The target is a SPOR domain-containing protein from Bacteroidota: MKTWTLFLLLLMSGGVAFPQLNITYDLEKGITELLDLNQAAWEKVKKVDGYRIQIVSLSGTNSKMMVEKMQTEFDQKFPKITSYVTYFEPNFRLRVGDFRTKLDAYRFYREINAAYPGAFIIRDKIEYLFR

The starting binder is a nanobody (VHH): QVQLAETGGGLVQPGGARTLSCAASESISRFLPMGWYRQAPGKPRELVAEIFVLGSTNYGDSLKGRFTISRDNAANTVNLQMNNLAPEDTALYYCNAQGVWNAELLQYWGQGTQVTVSS

This is the structural model for those sequences.
């Protein structure tokens, strides 16, 4: 299951909160516990400059369905690599990975380039877990 | 221009088997999926099977595991093995390929090959 962290980063000194979905919530304890879990996850995951690999960018009839099918296939083959489907008019795009460096992106790119000859490394805001 | 040519159709007795083959005028590695569709008289065209870039497959709901799609890169073909054929499998079988031209997803169709299962 892909973890989609929807974060609204409020750059206020001291007070940042954002919602997110998790697999197991005790919703009967109320929203406070849900917010605490989301905030803890958010504070460890930040959007930073990095690199992704764009697998495909498609327009036209059924392009959304095709990109989603390709995402499903990719996720089955590479379950440890996060994939992203986004819309940037008129295209649906499949981008994969959250790489801090171009070298890390290139190592994975070499693994998949034969299957996806149109793929390329691109600069992007990535989701990175800080320790 | 992409051209798809189907072979392997014909008359088959019930319980029989057939392999359909689709040859492409371009390398099959250039398509996102390739697959087979069929159209029986009086019915809409339906998906039989498709195979994606990494080898994932998807089958139509009514086939009960009797059909297998495969890709042969050396022969540049996509093949449909059909087993335990029944009269309801009688249809015109079409090869389909989907590829990218200037970022646009395009479909290509063959002329079709008839499979007839005697009743």
């Amino acid at each position: 299951m892909k973890t989609w962290t929807l974060f609204l980063l409020l750059l206020m000194s001291g007070g940042v909160a954002f919602p997110q979905l998790n697999i197991t919530y005790d919703l009967e304890k109320g929203i406070t516990e849900l917010l605490d879990l989301n905030q803890a996850a958010w504070e460890k995951v930040k959007k930073v400059d990095g690199y992704r690999i764009q697998i495909v960018s498609l327009s036209g009839t059924n392009s959304k369905m095709m990109v989603e099918k390709m995402q499903t296939e990719f996720d089955q083959k590479f379950p440890k690599i996060t994939s992203y489907v986004t819309y940037f008019e008129p295209n649906f795009r499949l981008r994969v990975g959250d790489f801090r460096t171009k070298l890390d992106a290139y190592r994975f790119y070499r693994e998949i380039n034969a299957a996806y000859p149109g793929a390329f490394i691109i600069r992007d805001k990535i989701e990175y877990l800080f320790r | 221009q992409v051209q798809l040519a189907e072979t392997g159709g014909g008359l088959v007795q019930p319980g029989g088997a057939r392999t359909l083959s689709c040859a492409a005028s371009e390398s099959i590695s250039r398509f996102l999926p390739m697959g087979w569709y069929r159209q029986a008289p009086g019915k809409p065209r339906e998906l039989v099977a498709e195979i994606f870039v990494l080898g994932s497959t998807n089958y139509g709901d009514s086939l009960k595991g009797r059909f297998t799609i495969s890709r042969d890169n050396a022969a540049n073909t996509v093949n449909l093995q059909m087993n335990n054929l029944a009269p309801e499998d009688t249809a015109l079988y079409y090869c389909n390929a989907q590829g990218v031209w200037n970022a646009e997803l395009l479909q290509y169709w063959g002329q079709g090959t008839q499979v007839t299962v005697s009743s």

The site combines a helical face of the target, running from S63 to K77, with the strand from I55 to L58, the loop after it, and a segment around Y116. Residues are numbered sequentially along each chain, with no antibody scheme. The structures here are all models, and every effect on binding is a computed judgment of the interface rather than a measurement.

At the start, the binder's CDR1 rests L32 and P33 against the target's M66, with L32 also reaching L58 and M70. CDR2 gathers around the target's E73, hydrogen bonding to it through residues 54 to 56, while the binder's E50 forms a salt bridge with the target's K69. CDR3 lies along the target's L58, S59 and M66. Each mutant is compared with the working design, the best one so far, which is initially this starting sequence.

A103N, in CDR3, leaves predicted affinity about where it was. The binder's alanine hydrogen bonds to the target's S59 through its backbone, and the asparagine makes the same bonds. Since the main chain does the work, the side chain appears free to vary, at least this far. The working design keeps A103.

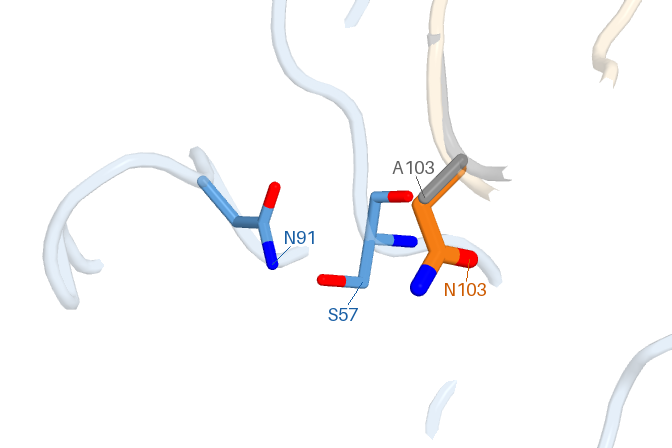
A103N is shown near the target's S57 and N91, with the old side chain in gray, the new one in orange and target residues in blue. Dashes in these pictures mark polar contacts in a single prediction; the description keeps to bonds found in a majority of the models.

With L54G, in CDR2, the modelled interaction gets much weaker. The leucine lies against the target's E73, K77 and Y116 and bonds to E73 through its backbone, whereas the glycine mutant cannot be placed reliably on the target. Glycine removes the whole nonpolar side chain and loosens the loop, and either effect could account for the loss.

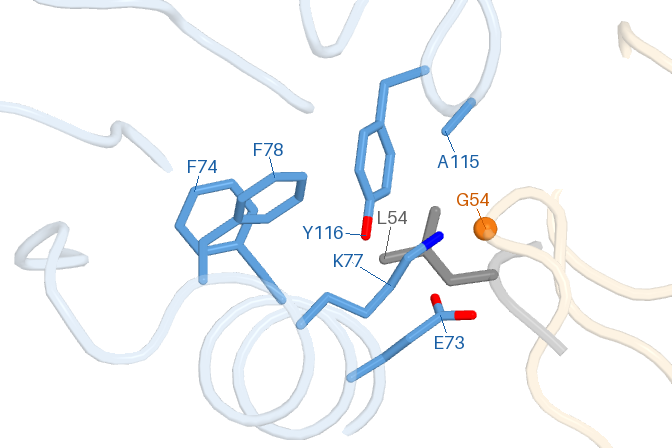
L54G is shown with the target's E73, F74, K77, F78, A115 and Y116.

L105V, in CDR3, comes out far behind in the prediction. The binder's L105 pairs its backbone with that of the target's S59 and sets its side chain against M66. With valine, no dependable binding geometry emerges. Valine is still hydrophobic, but it is shorter and branches next to the backbone, so this position probably needs leucine's reach and shape as well as its nonpolar character.

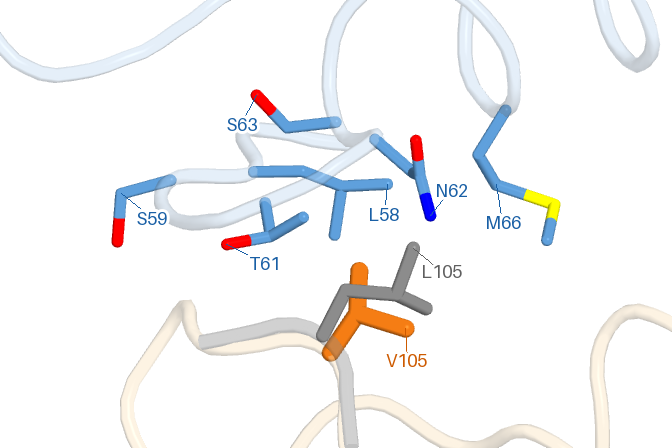
L105V is shown with the target's L58, S59, T61, N62, S63 and M66.

Q107E makes no appreciable difference to predicted affinity. This CDR3 glutamine only grazes the target's N62, and the glutamate has no persistent contact with the target. A position so peripheral can apparently take a negative charge without cost or benefit, and Q107 stays.

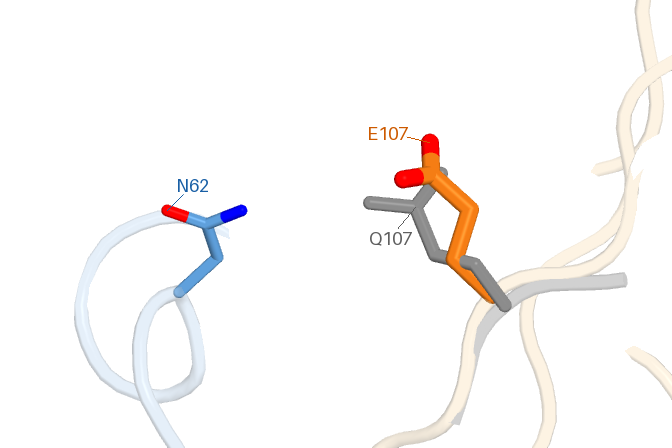
Q107E is shown beside the target's N62.

Predicted affinity falls with S56K, in CDR2. The serine hydrogen bonds to the target's E73 through both its backbone and its side chain. Lysine keeps the backbone bond and lies along E73 and Q76, and the binder's F52 picks up contacts with the target's M66 and M70, but the side-chain bond is gone. A lysine beside a glutamate might suggest a salt bridge, yet none appears. The short hydroxyl seems better placed for this carboxylate than a long, flexible amine.

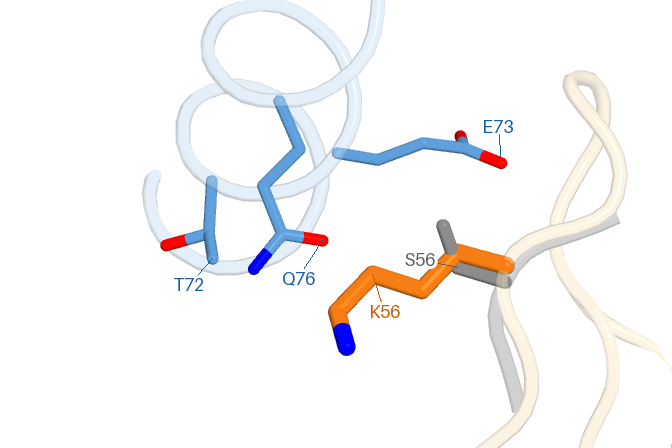
S56K is shown with the target's T72, E73 and Q76.

L105K makes the modelled interaction much weaker. As with valine, the model finds no convincing placement for the binder, so the leucine's contacts with the target's S59 and M66 have no counterpart to inspect. Lysine has the length that valine lacks, but it brings a charge to a spot beside a methionine. Together the two mutants suggest that both shape and hydrophobicity matter here.

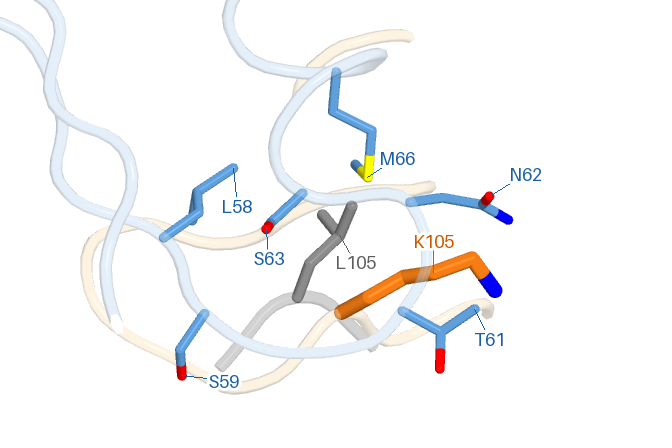
L105K is shown with the target's L58, S59, T61, N62, S63 and M66.

V53K, in CDR2, comes out level with the working design in the prediction. The valine rests against the target's Y116. Lysine preserves that contact, presumably with the aliphatic part of its side chain, and also touches A115 and hydrogen bonds to its backbone. The added contacts bring no net gain, perhaps because ordering a flexible, charged side chain has its own cost. The mutation is not kept.

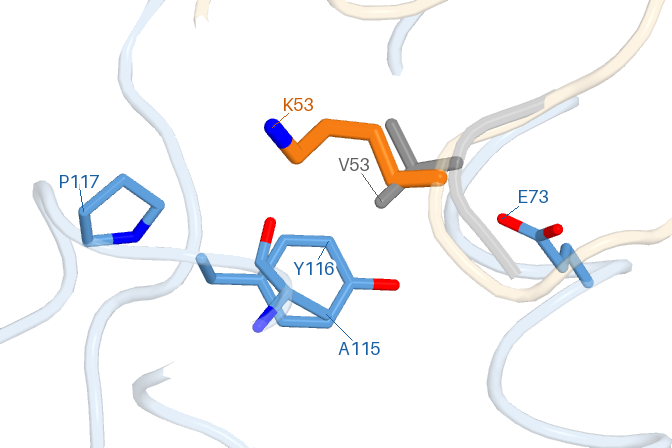
V53K is shown with the target's E73, A115, Y116 and P117.

V53T lowers predicted affinity. Threonine is nearly the same shape as valine, with a hydroxyl in place of one methyl, but it only brushes the target's E73, A115 and Y116. Valine and lysine both sit properly against Y116, so the likely problem is the fading of that contact. The position tolerates a polar group at the end of a long chain better than one close to the backbone.

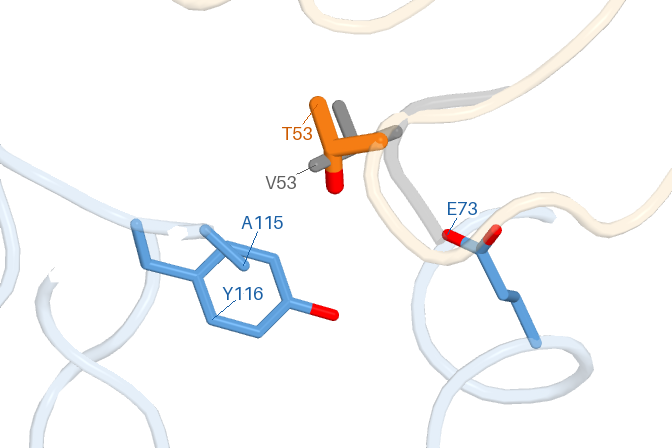
V53T is shown with the target's E73, A115 and Y116.

With E104P, in CDR3, the modelled interaction gets stronger. The residue itself hardly meets the target: glutamate skims S59 and G60, and proline skims only S59. The real changes are among its neighbors. The binder's W101 now settles against the target's V56, M70 and Y116, while V100 loses its contact with L58 and A103 loses its hydrogen bonds to S59. Proline restricts the backbone, and it plausibly favors a loop conformation that presents the tryptophan to this hydrophobic patch, a trade that seems worth the lost bonds. E104P enters the working design.

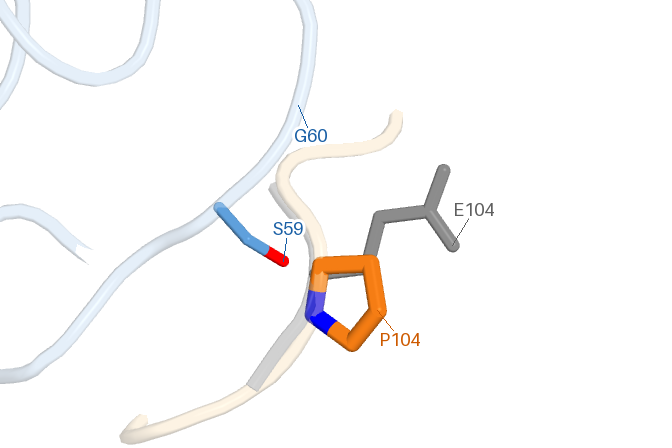
E104P is shown with the target's S59 and G60.

N102F sends predicted affinity sharply down. The binder's N102, next to that tryptophan in CDR3, hydrogen bonds to the backbone of the target's S57 and G118, bridging two stretches far apart in sequence. The phenylalanine mutant has no well-defined bound arrangement. Its ring cannot make those bonds and is probably too bulky for the space, despite the hydrophobic residues nearby.

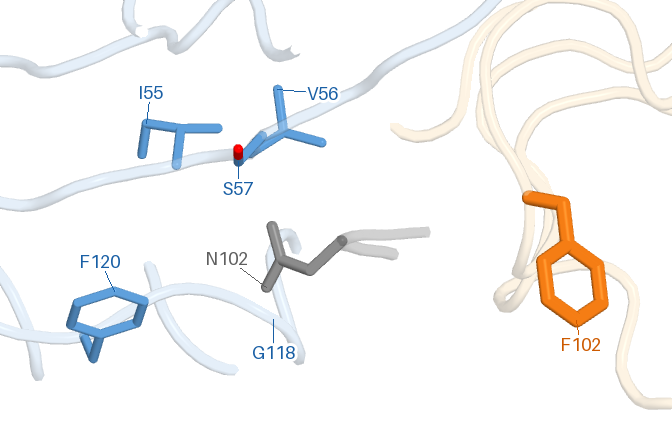
N102F, laid onto the earlier design's pose, is shown with the target's I55, V56, S57, G118 and F120.

L54P falls far behind in the prediction. Proline still touches the target's Y116 and makes a backbone hydrogen bond to K77, but it loses the leucine's backbone bond to E73 and the side-chain contacts with E73 and K77. The damage spreads along CDR2: G55 and S56 lose their backbone bonds to E73, and V53 leaves Y116. Proline has no amide hydrogen to donate, and its ring likely distorts the turn that cradles the glutamate.

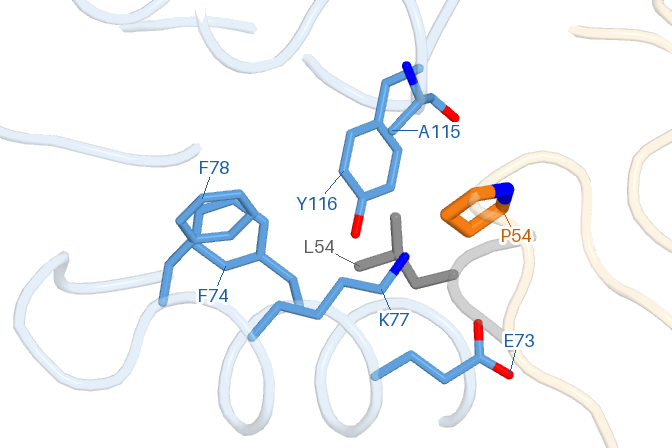
L54P is shown with the target's E73, F74, K77, F78, A115 and Y116.

Predicted affinity rises with P33V, in CDR1. Proline and valine both lie against the target's M66, so the contacts alone do not explain the gain. Valine may fit the methionine more snugly or relieve a backbone constraint, but that is conjecture. The working design now carries E104P+P33V.

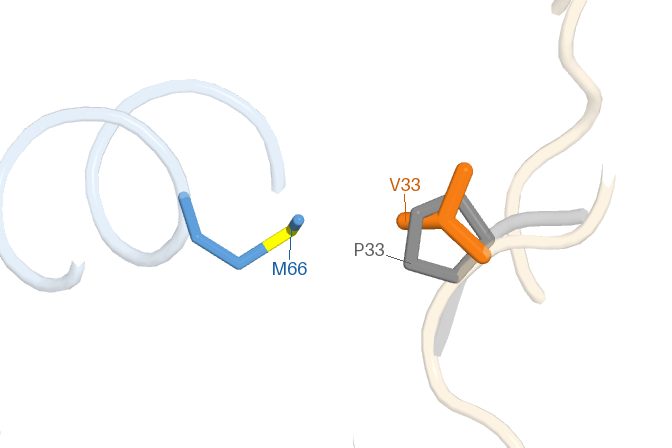
P33V is shown beside the target's M66.

N102R weakens the modelled interaction. Arginine has hydrogen bond donors to spare, yet it reproduces neither of the asparagine's bonds to the target's backbone at S57 and G118, and only grazes S57. Taken with the phenylalanine result, this suggests that the site wants a compact polar group at just the right distance, which neither larger side chain supplies.

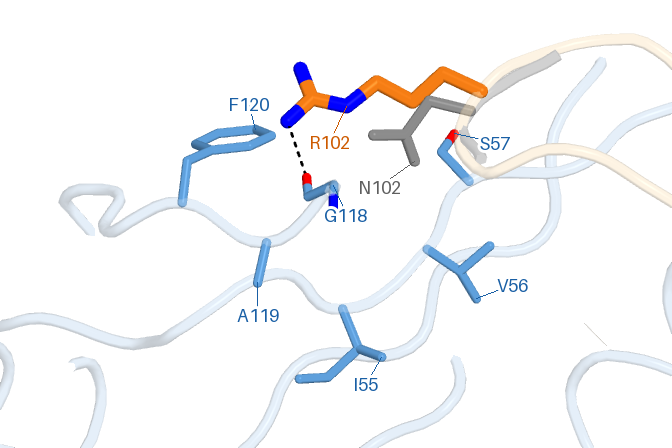
N102R is shown with the target's I55, V56, S57, G118, A119 and F120.

V53P comes out ahead in the prediction. Proline keeps the contact with the target's Y116, as valine and lysine do, and the neighboring L54 now also reaches the target's F74 and F78. The salt bridge between the binder's E50 and the target's K69 is lost. A reasonable reading is that proline shapes the CDR2 turn so that the leucine sits deeper among the aromatic rings, outweighing the ion pair. Placement matters, since the same residue one position along disrupts this loop. The working design becomes E104P+P33V+V53P.

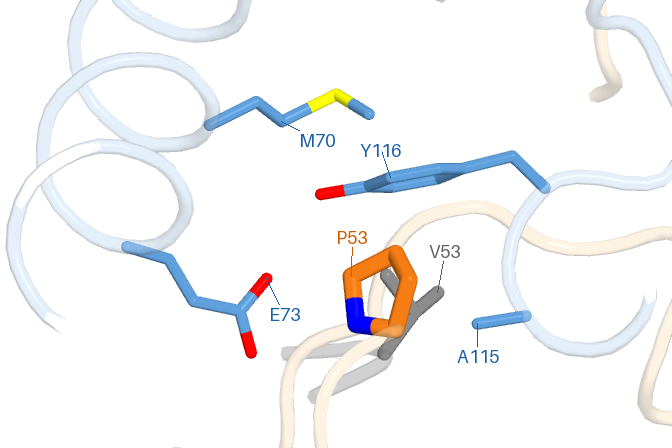
V53P is shown with the target's M70, E73, A115 and Y116.

With L54Y, predicted affinity falls. Tyrosine keeps the backbone bond to the target's E73 and the contacts with E73, K77, F78 and Y116, but exchanges F74 for A115. The binder's P53 also gains A115, and the salt bridge from E50 to the target's K69 returns, without making up the difference. The larger, flatter ring probably cannot sit as deep as leucine does. With glycine and proline also behind, a medium-sized aliphatic side chain looks the best fit.

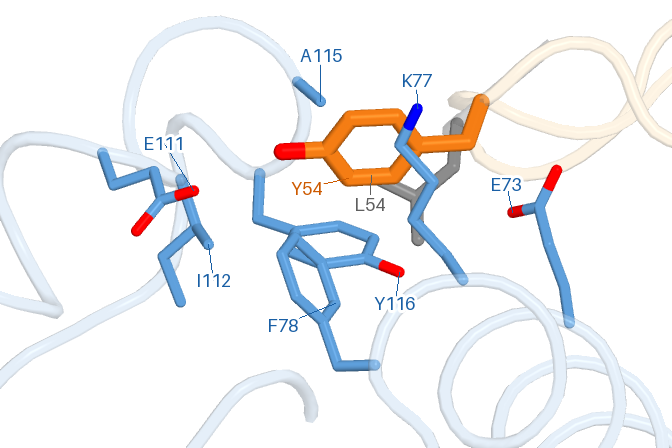
L54Y is shown with the target's E73, K77, F78, E111, I112, A115 and Y116.

G55E, in CDR2, has essentially no effect on the modelled interaction. Glycine and glutamate make the same backbone hydrogen bond to the target's E73. One might expect the two acids to repel, but the new side chain makes no contact with the target and presumably points into solvent. The working design keeps its glycine.

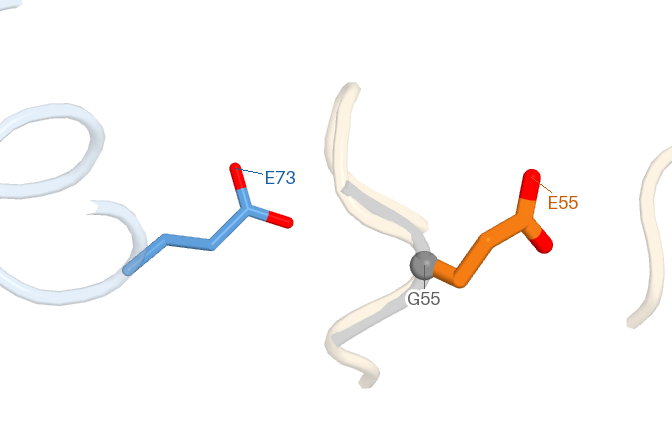
G55E is shown beside the target's E73.

G55D likewise finishes about even in the prediction. The backbone bond to the target's E73 survives, even with the charge held closer to the main chain. As with glutamate, the position seems to contribute through its backbone alone, and the mutation is not adopted.

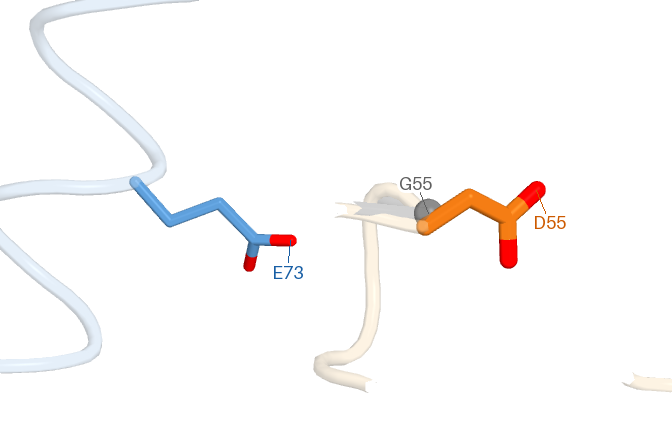
G55D is shown beside the target's E73.

The best design overall is P33V+V53P+E104P, which comes out far ahead of the start in the prediction and has a confidently modelled interface. Its sequence is: QVQLAETGGGLVQPGGARTLSCAASESISRFLVMGWYRQAPGKPRELVAEIFPLGSTNYGDSLKGRFTISRDNAANTVNLQMNNLAPEDTALYYCNAQGVWNAPLLQYWGQGTQVTVSS

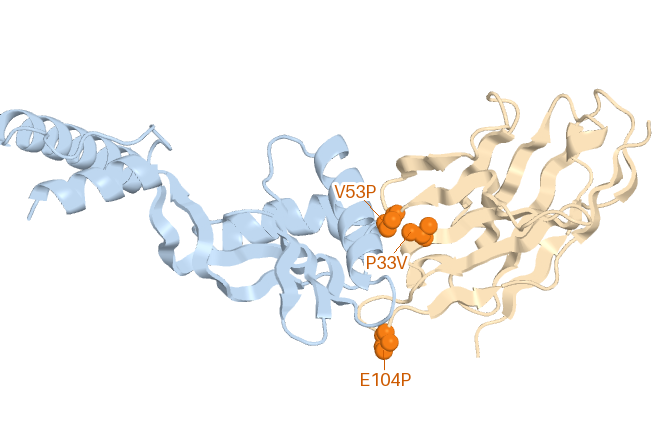
The whole final complex is shown with the target in pale blue, the binder in pale orange and the side chains that differ from the start as orange spheres.

For this target, the predictions favor a binder that covers the hydrophobic surface with well-fitted nonpolar side chains. In CDR3, W101 lies across the target's I55, V56, M70 and Y116 to G118, and leucine is preferred at 105, against N62 and M66. In CDR2, leucine is preferred at 54, among the target's F74, K77, F78 and Y116, with position 53 staying against Y116. CDR1 adds L32 on the target's V56, L58 and M70, and valine at 33 on M66. Prolines at 53 and 104 are favored, apparently because they position the large hydrophobic residues nearby.

The favored polar contacts are short and precise: the binder's N102 to the target's backbone at S57 and G118, the backbone of L105 to S59, and the backbone of residues 54 to 56, together with the S56 hydroxyl, to E73. Binder positions 55, 103 and 107 tolerate the polar substitutions tried, and the salt bridge to the target's K69 looks dispensable. The predictions argue against glycine, proline or tyrosine at 54, a shorter or charged side chain at 105, a bulky one at 102, threonine at 53 and lysine at 56.